The binder, an antibody Fv, covered a surface made almost entirely of loops on a ribonuclease domain-containing protein from Serratia. This surface mixed charged side chains with aromatic and aliphatic ones, and offered exposed backbone for hydrogen bonding.

The target sequence, possibly a single domain of the protein, was: MPPKEMKELHKTVDNIKLNRPAYARDGIEFENSYRISPNSQRLDTGSGPYREWTVKTPGVGNRGTRRIVVDKATGKAYYSHDHYDSFIEIDLSGWK

The starting design was: VH: EVQLVQSGAEVKKPGSSVKVSCKASGGTFDDYVISWVRQAPGQGLEWMGGILLLNGKTNYAQKFQGRVTITADESTSTAYMELSSLRSEDTAVYYCARSDSSGNSFVLDSWGQGTLVTVSS VL: NFMLTQPHSVSESPGKTVTISCTRSSGSISGDYVYWYQQRPGSAPTTVIYRNSERPSGVPDRFSGSIDSSSNSASLTISGLKTEDEADYYCQSPGYGNNPYVFGGGTKLTVL

Here is the predicted structure of the unmutated complex.
């Protein structure tokens, strides 16, 4: 992962841990519905509720497409670079 | 409060195209999906397609693949729907509607006033 | 994708209660949120129920939504009917692929 993207990821992880929204829509419920993209898949529908947080895209003036979604039931976190079309599980506990 | 204001009614001949505009005002051109939903006289709501304003990604209902093109212009806060090869059965009211793609919500929480498109010879 | 089936029409007197059903053809009704829209004649739809049972600001508390997993259906219930409630009502749920906005066929409510 490029250094600038990793730095933004770390900032969002800190914001999650501190409950500190950087964007107006940070911390809102993520409904975990299908996405506008016809090929997207869902996170575990038997889990949740989910909350979403913005990861700043370097050099972009809007919210961009990068997000972390947190499962409040399990504490698991997921990173998406593509506006929820795909996710990678990430470990928030090691980011202190 | 966001308002969606659409272009005016149109009368078209079979085989032609129509392009309907949808201007967002009173809010930000942001993390939203703009959908186009049509309603033929006396009929129900039919989703045609939509665009994620953030990145321009589109999805089209299978029925309209190849005939519909949805675009957006961030500088004017306007989305467009163009439907080609018009037939009489395309006579309908065409709505634009917005959903907040933040939170992955699929509620259509704001609707334009509708644009009547009449296709007749 | 699945279908959402609604009765074509329902009617009831002012002051009474009506329930409009929305039955899902495949997959669980509980697996996705259900939204409800009201469309008065000549007007665009407006949201009356959000996320199965929540009311948007400005929607009277006589509008309620519910889910019944055993019949695989959602319901819109309107109590204390008023003549202004006469409208078409649509349920909608997220779908997949090339139809992410699945609408029910609509129900015409007449208040006699």
């Amino acid at each position: 992962m490029p250094p600038k993207e990793m730095k933004e990821l770390h900032k969002t992880v800190d914001n999650i841990k501190l409950n500190r929204p950087a964007y107006a829509r940070d911390g809102i419920e993520f409904e975990n519905s299908y996405r506008i993209s016809p090929n997207s898949q869902r996170l575990d529908t038997g889990s949740g509720p989910y909350r979403e947080w913005t990861v700043k895209t370097p050099g972009v003036g809007n919210r961009g497409t990068r997000r972390i979604v947190v499962d409040k039931a399990t504490g698991k976190a997921y990173y998406s670079h593509d506006h929820y079309d795909s996710f990678i599980e990430i470990d928030l506990s090691g980011w202190k | 409060e966001v308002q969606l204001v659409q272009s005016g009614a149109e009368v078209k001949k079979p085989g032609s195209s129509v392009k309907v505009s949808c201007k967002a005002s009173g809010g930000t051109f942001d993390d939203y999906v703009i959908s186009w939903v049509r309603q033929a006289p006396g009929q129900g709501l039919e989703w045609m397609g939509g665009i994620l304003l953030l990145n321009g990604k589109t999805n089209y209902a299978q029925k309209f693949q190849g005939r519909v093109t949805i675009t957006a212009d961030e500088s004017t806060s306007t989305a467009y729907m163009e439907l080609s090869s018009l037939r009489s059965e395309d006579t309908a009211v065409y709505y634009c509607a917005r959903s907040d793609s933040s939170g992955n919500s699929f509620v259509l929480d704001s609707w334009g006033q509708g644009t009547l498109v009449t296709v007749s010879s | 994708n699945f279908m959402l089936t609604q009765p074509h029409s329902v009617s009831e007197s002012p002051g009474k209660t009506v329930t409009i059903s929305c039955t899902r053809s495949s997959g669980s009704i509980s697996g996705d949120y259900v939204y409800w829209y009201q469309q008065r004649p000549g007007s665009a739809p407006t949201t009356v129920i959000y996320r199965n049972s929540e009311r948007p600001s400005g929607v009277p508390d006589r509008f309620s939504g519910s889910i019944d997993s055993s019949s695989n259906s959602a319901s819109l219930t309107i109590s204390g009917l008023k003549t202004e409630d006469e409208a078409d009502y649509y349920c909608q749920s997220p779908g997949y692929g090339n139809n992410p906005y699945v609408f029910g066929g609509g129900t015409k409510l007449t208040v006699l």

All structures were computed, and every effect on binding was judged from a predicted interface rather than measured. Numbering is sequential along each chain and follows no antibody scheme. Binder residues are marked VH or VL, and unmarked residues belong to the target.

The first candidate combined N to F at VH position 104 with G to S at VL position 97, and ranked worse than the start. In CDR-H3, VH N104 had hydrogen-bonded to the backbone of S33 and Y34. Phenylalanine still lay against F30 and R35 and reached Y84, but its ring could not supply those bonds. Their loss may have outweighed the new bond from VL S97 to the P38 backbone.

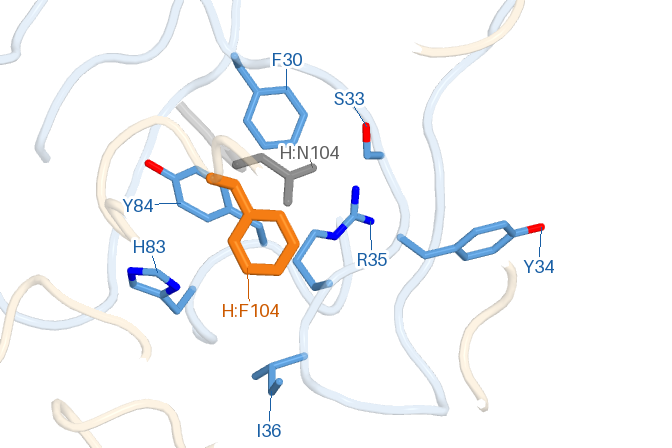
N to F at VH position 104 is shown near F30, S33, Y34, R35 and Y84, with the old side chain gray, the new one orange and target residues blue. In every panel, a dashed line is a polar contact in that particular model; the text follows the consensus of the predictions, so the two can differ.

Substituting Y to N at VL position 50 was predicted to be harmless, but brought no gain and was not kept. Neither side chain at this framework position made lasting contact with the target.

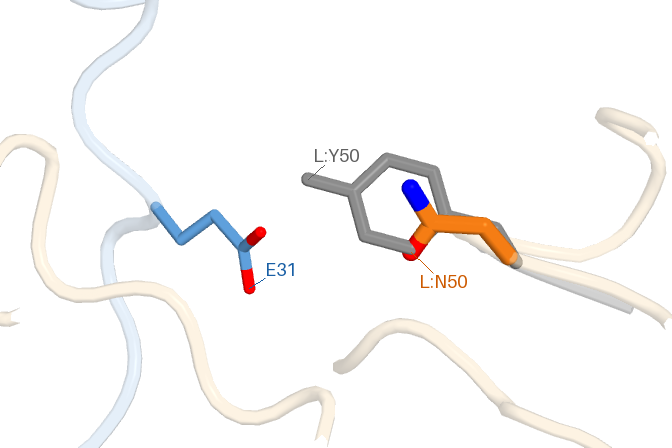
Y to N at VL position 50 is shown with target E31.

With Y to I at VL position 96, the ranking again stayed about level, and the starting design remained in place. Both residues rested against Y34 from CDR-L3, suggesting that this contact did not require an aromatic ring.

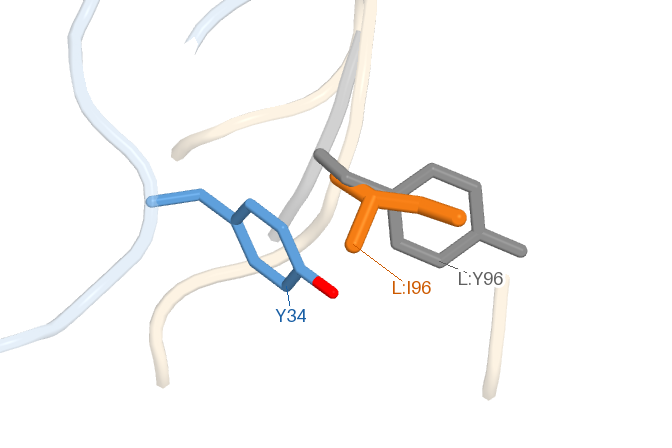
Y to I at VL position 96 is shown beside target Y34.

Pairing L to I at VH position 54 with S to P at VH position 105 was predicted to improve binding. In CDR-H2, isoleucine retained leucine's contacts with G64 and T65 and added N62 and H83. Proline gave up serine's hydrogen bond to E31 but may have stiffened CDR-H3, while VH D31 traded its salt bridges with R63 and R67 for one with R25. Either substitution could have been responsible, and both were carried forward.

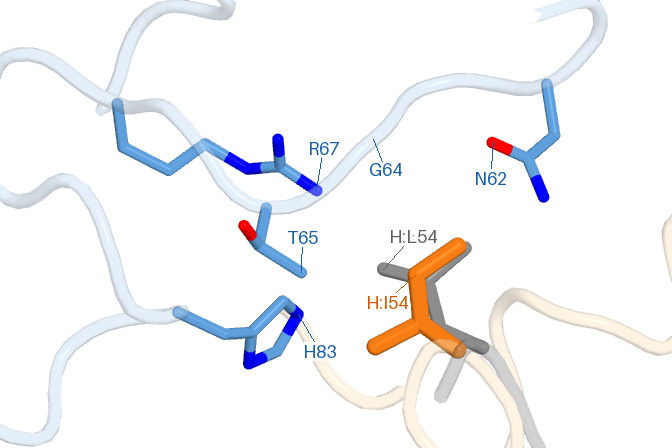
L to I at VH position 54 is shown among target N62, G64, T65 and H83.

A candidate carrying G to I at VL position 97 came out behind the best design so far. Where glycine had only grazed the target, isoleucine pressed against Y34, P38 and S40. However, VL Y96 lost its contact with Y34, so the added bulk may have disturbed the seating of CDR-L3.

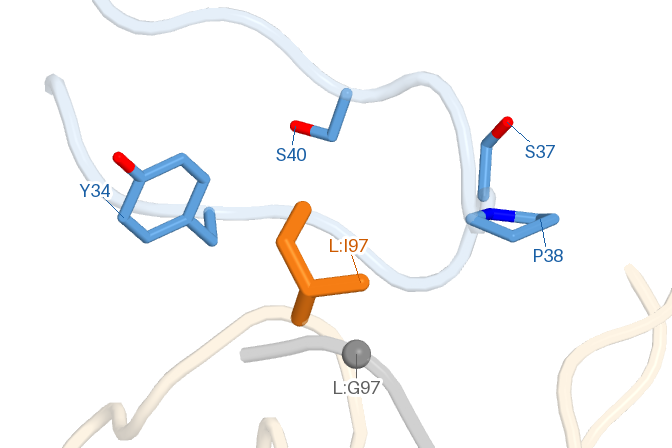
G to I at VL position 97 is shown with target Y34, P38 and S40.

Together, D to Q at VH position 31 and F to Y at VH position 106 were predicted to impair binding. Neutral glutamine could not maintain the salt bridge to R25. Tyrosine hydrogen-bonded to the backbone of S33 and Y34 but lost the ring's contact with R35, and either loss may have mattered.

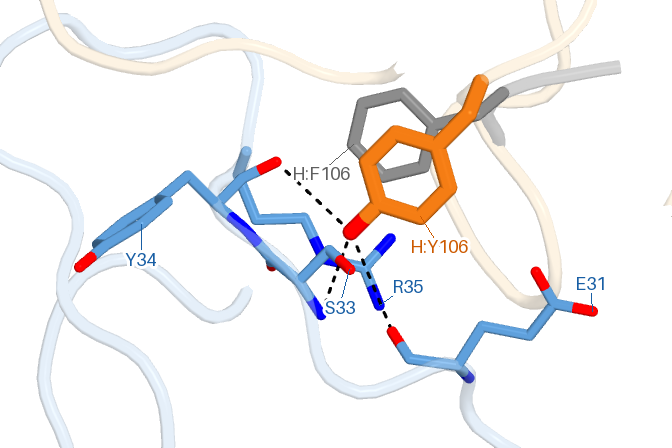
F to Y at VH position 106 is shown with target E31, S33, Y34 and R35.

Changing G to V at VH position 50 ranked worse. Valine settled against I36, which glycine had scarcely reached, but VH W47 and VH N59 lost their packing there. The new side chain seemed to rearrange an already occupied site.

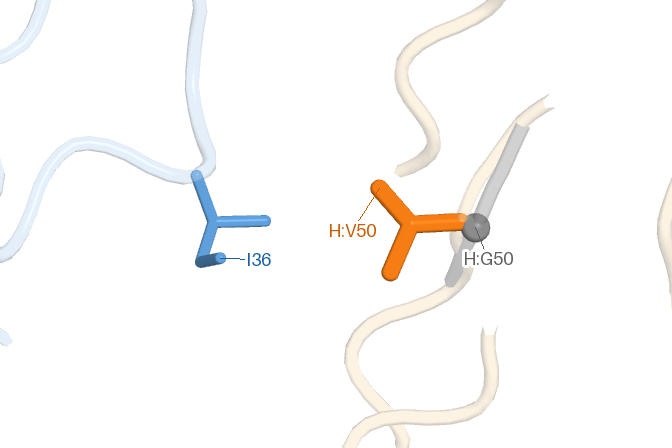
G to V at VH position 50 is shown beside target I36.

The substitution G to S at VL position 31 left the prediction essentially unchanged and was not adopted. Serine, like glycine, only brushed R42 from CDR-L1.

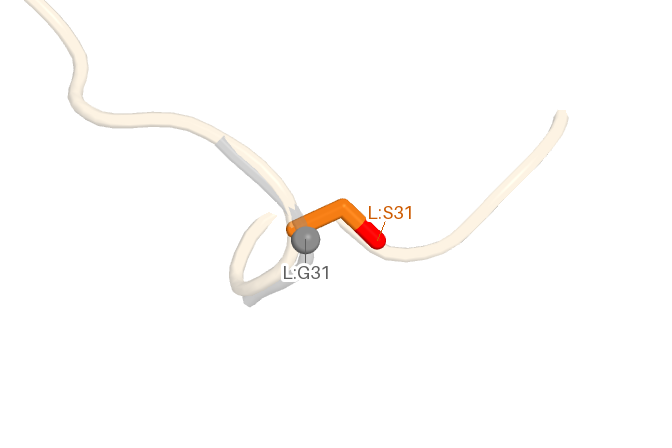
G to S at VL position 31 is shown, with no target residue near enough to draw.

The next candidate joined G to D at VH position 56 with Y to H at VL position 33, and came out ahead. VL Y33 had bonded to E29 and leaned on E31, whereas the smaller histidine hydrogen-bonded directly to E31, a plausible match for that acidic side chain. VH position 56 had no persistent target contact before or after, although an indirect contribution could not be excluded. Both substitutions were retained.

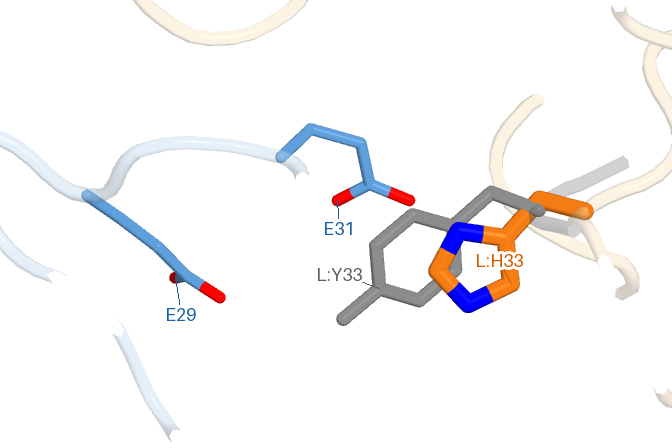
Y to H at VL position 33 is shown with target E29 and E31.

Combining S to L at VH position 102 with G to P at VL position 97 ranked far worse. Serine had hydrogen-bonded to E52, R63 and Y84, while leucine merely lay against R25 and R63, probably a poor exchange in so polar a site. Proline gained contact with Y34 and P38 but may also have distorted CDR-L3.

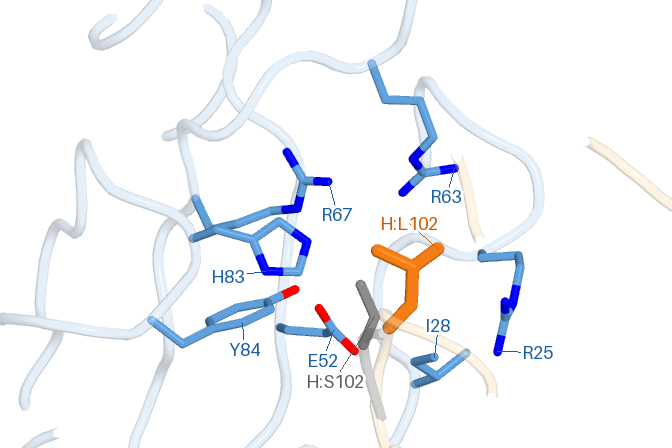
S to L at VH position 102 is shown among target R25, E52, R63 and Y84.

Introducing D to W at VH position 31 and G to Y at VH position 103 was predicted to be very harmful. The glycine backbone had bonded to E31, R35 and E52; tyrosine lost these bonds and only skimmed I28, as though its bulk held the loop away. Tryptophan rested on R25 and R63 but offered these arginines no opposite charge.

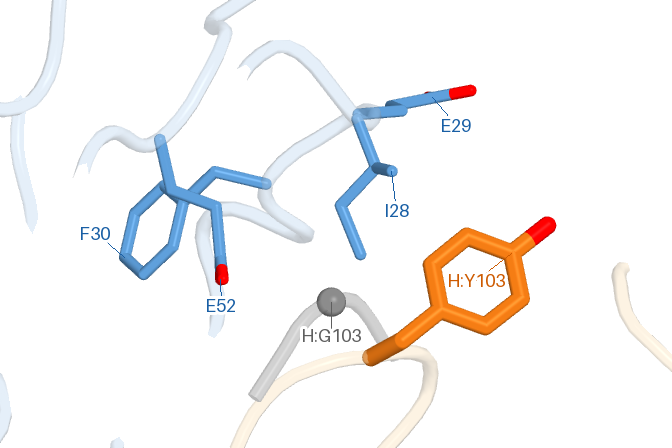
G to Y at VH position 103 is shown with target I28, E29, F30 and E52.

A candidate with N to V at VH position 59 and S to Q at VH position 101 came out behind. Valine touched I36 and P38 but could not reproduce asparagine's hydrogen bond to the I36 backbone. VH Q101, replacing a loosely engaged serine, bonded to R35 through its backbone, while VH G103 lost its backbone pairing with E31. The lost bonds may have counted for more than the new contacts.

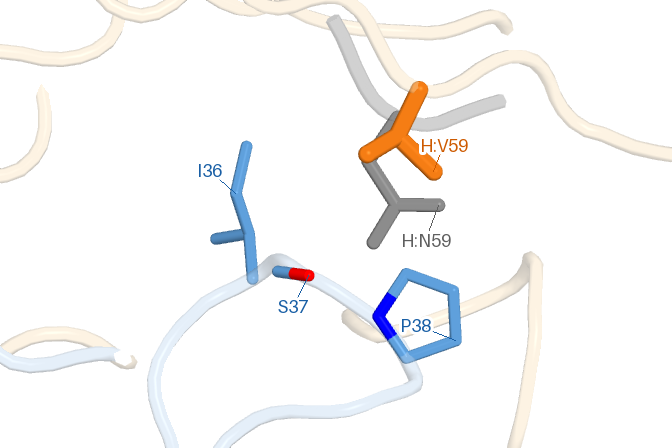
N to V at VH position 59 is shown with target I36, S37 and P38.

When G to S at VL position 31 was tried again, now alongside VH D56 and VL H33, it ranked better and was kept. Both residues made the same backbone hydrogen bond to R42, so the local contacts did not explain the gain. Elsewhere, VH D31 recovered its salt bridge with R25 and VL P94 met S33, hinting at an indirect effect that depended on the surrounding sequence.

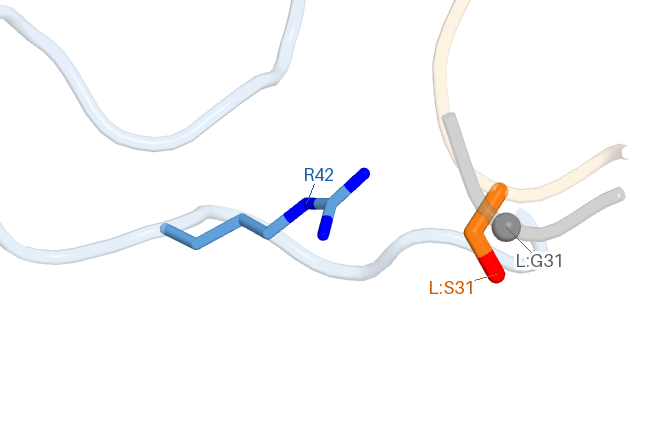
G to S at VL position 31 is shown beside target R42.

On its own, F to G at VH position 106 was predicted to be helpful, and it entered the best design so far. The ring had covered E31, S33, Y34 and R35, whereas glycine hardly reached S33. Its removal apparently let the interface resettle: VH W47 and VH L52 closed on I36, VH D31 gained a salt bridge with R63, and VH S102 took over the backbone pairing with E31 from VH G103.

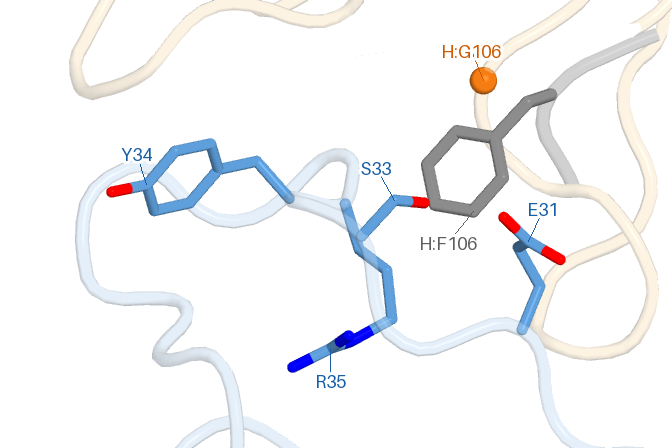
F to G at VH position 106 is shown with target E31, S33, Y34 and R35.

The adjacent substitutions S to M at VH position 102 and G to H at VH position 103 were predicted to impair binding. Methionine replaced serine's hydrogen bonds to R25 and E52 with packing, which probably suited these charged residues less well. Histidine engaged E29 and the E31 backbone more closely than glycine had, but the pair was not kept.

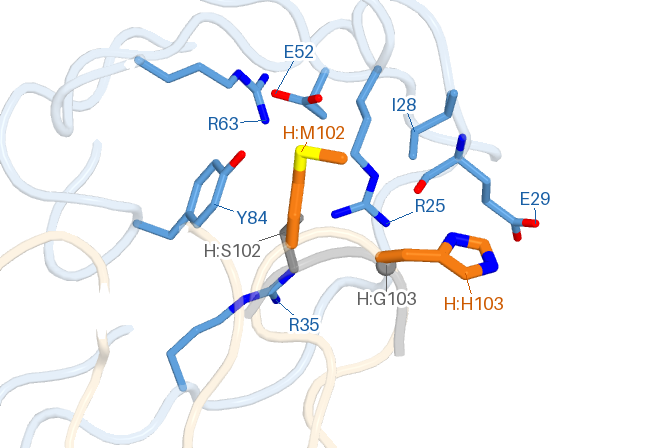
S to M at VH position 102 and G to H at VH position 103 are shown among target R25, I28, E29, E52 and Y84.

With L to S at VH position 52 alone, the design fell far behind in the prediction. Leucine had spanned I36 and H83, while serine made only glancing contact with I36. A short polar side chain presumably left this hydrophobic space unfilled.

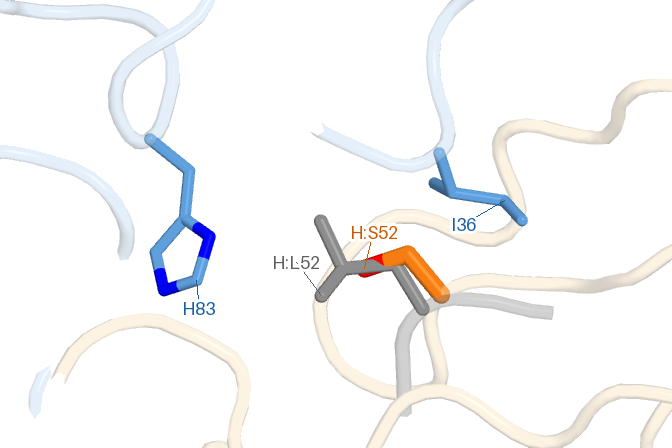
L to S at VH position 52 is shown with target I36 and H83.

A candidate bearing I to T at VH position 54 and S to G at VH position 102 ranked far worse. Threonine kept contact with H83 but lost N62 and G64. Glycine bonded to R35 through its backbone but gave up serine's bonds to R25, E31 and E52. Reduced packing, the missing hydroxyl or both could have caused the decline.

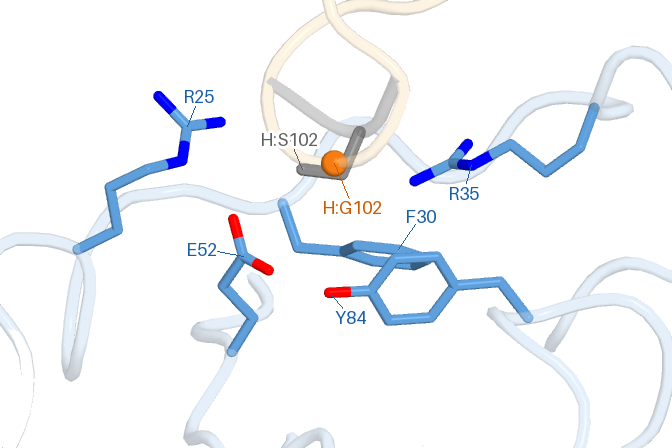
S to G at VH position 102 is shown among target R25, F30, R35, E52 and Y84.

The best design overall arose from F to G at VH position 106, and also carried VH I54, VH D56, VH P105, VL S31 and VL H33. It ranked far better than the start, and its interface was predicted with confidence.

Its sequence was: VH: EVQLVQSGAEVKKPGSSVKVSCKASGGTFDDYVISWVRQAPGQGLEWMGGILLINDKTNYAQKFQGRVTITADESTSTAYMELSSLRSEDTAVYYCARSDSSGNPGVLDSWGQGTLVTVSS VL: NFMLTQPHSVSESPGKTVTISCTRSSGSISSDHVYWYQQRPGSAPTTVIYRNSERPSGVPDRFSGSIDSSSNSASLTISGLKTEDEADYYCQSPGYGNNPYVFGGGTKLTVL

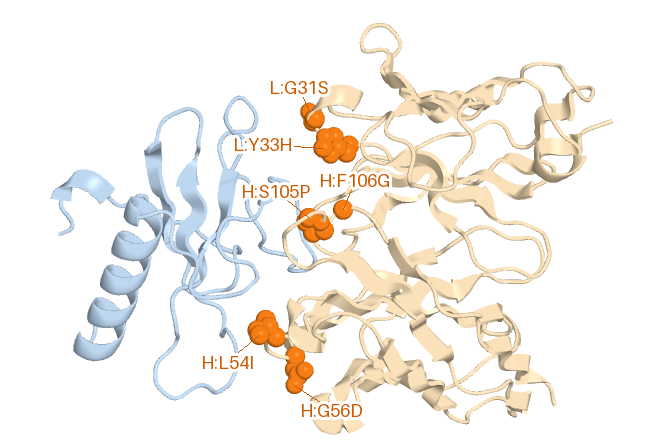
The whole final complex is shown with the target pale blue, the binder pale orange and the side chains that differ from the start as orange spheres.

Taken together, the predictions favored aliphatic side chains in CDR-H2. The clearest case was leucine at VH position 52, against I36 and H83, while support for isoleucine at VH position 54 came only from paired substitutions. In CDR-H3 they favored a small hydrogen-bonding residue at VH position 102, facing R25 and E52, followed by glycine, asparagine and proline, again on paired evidence. Glycine at VH position 106 was preferred to phenylalanine in a direct comparison. Complementary charges surrounded this core, with VH D31 and VH D100 at R25, VH K57 at D85 and VL D32 at R42, and VL H33 supplied a hydrogen bond to E31.

The predictions disfavored added bulk at VH position 50 and VL position 97, and a small polar residue at VH position 52. Candidates that enlarged VH G103, neutralized VH D31 or removed the polar side chains of VH N59, VH S102 or VH N104 also fell behind, though each carried another substitution. On this surface, extra packing was often of no predicted benefit when it displaced existing contacts or hydrogen bonds.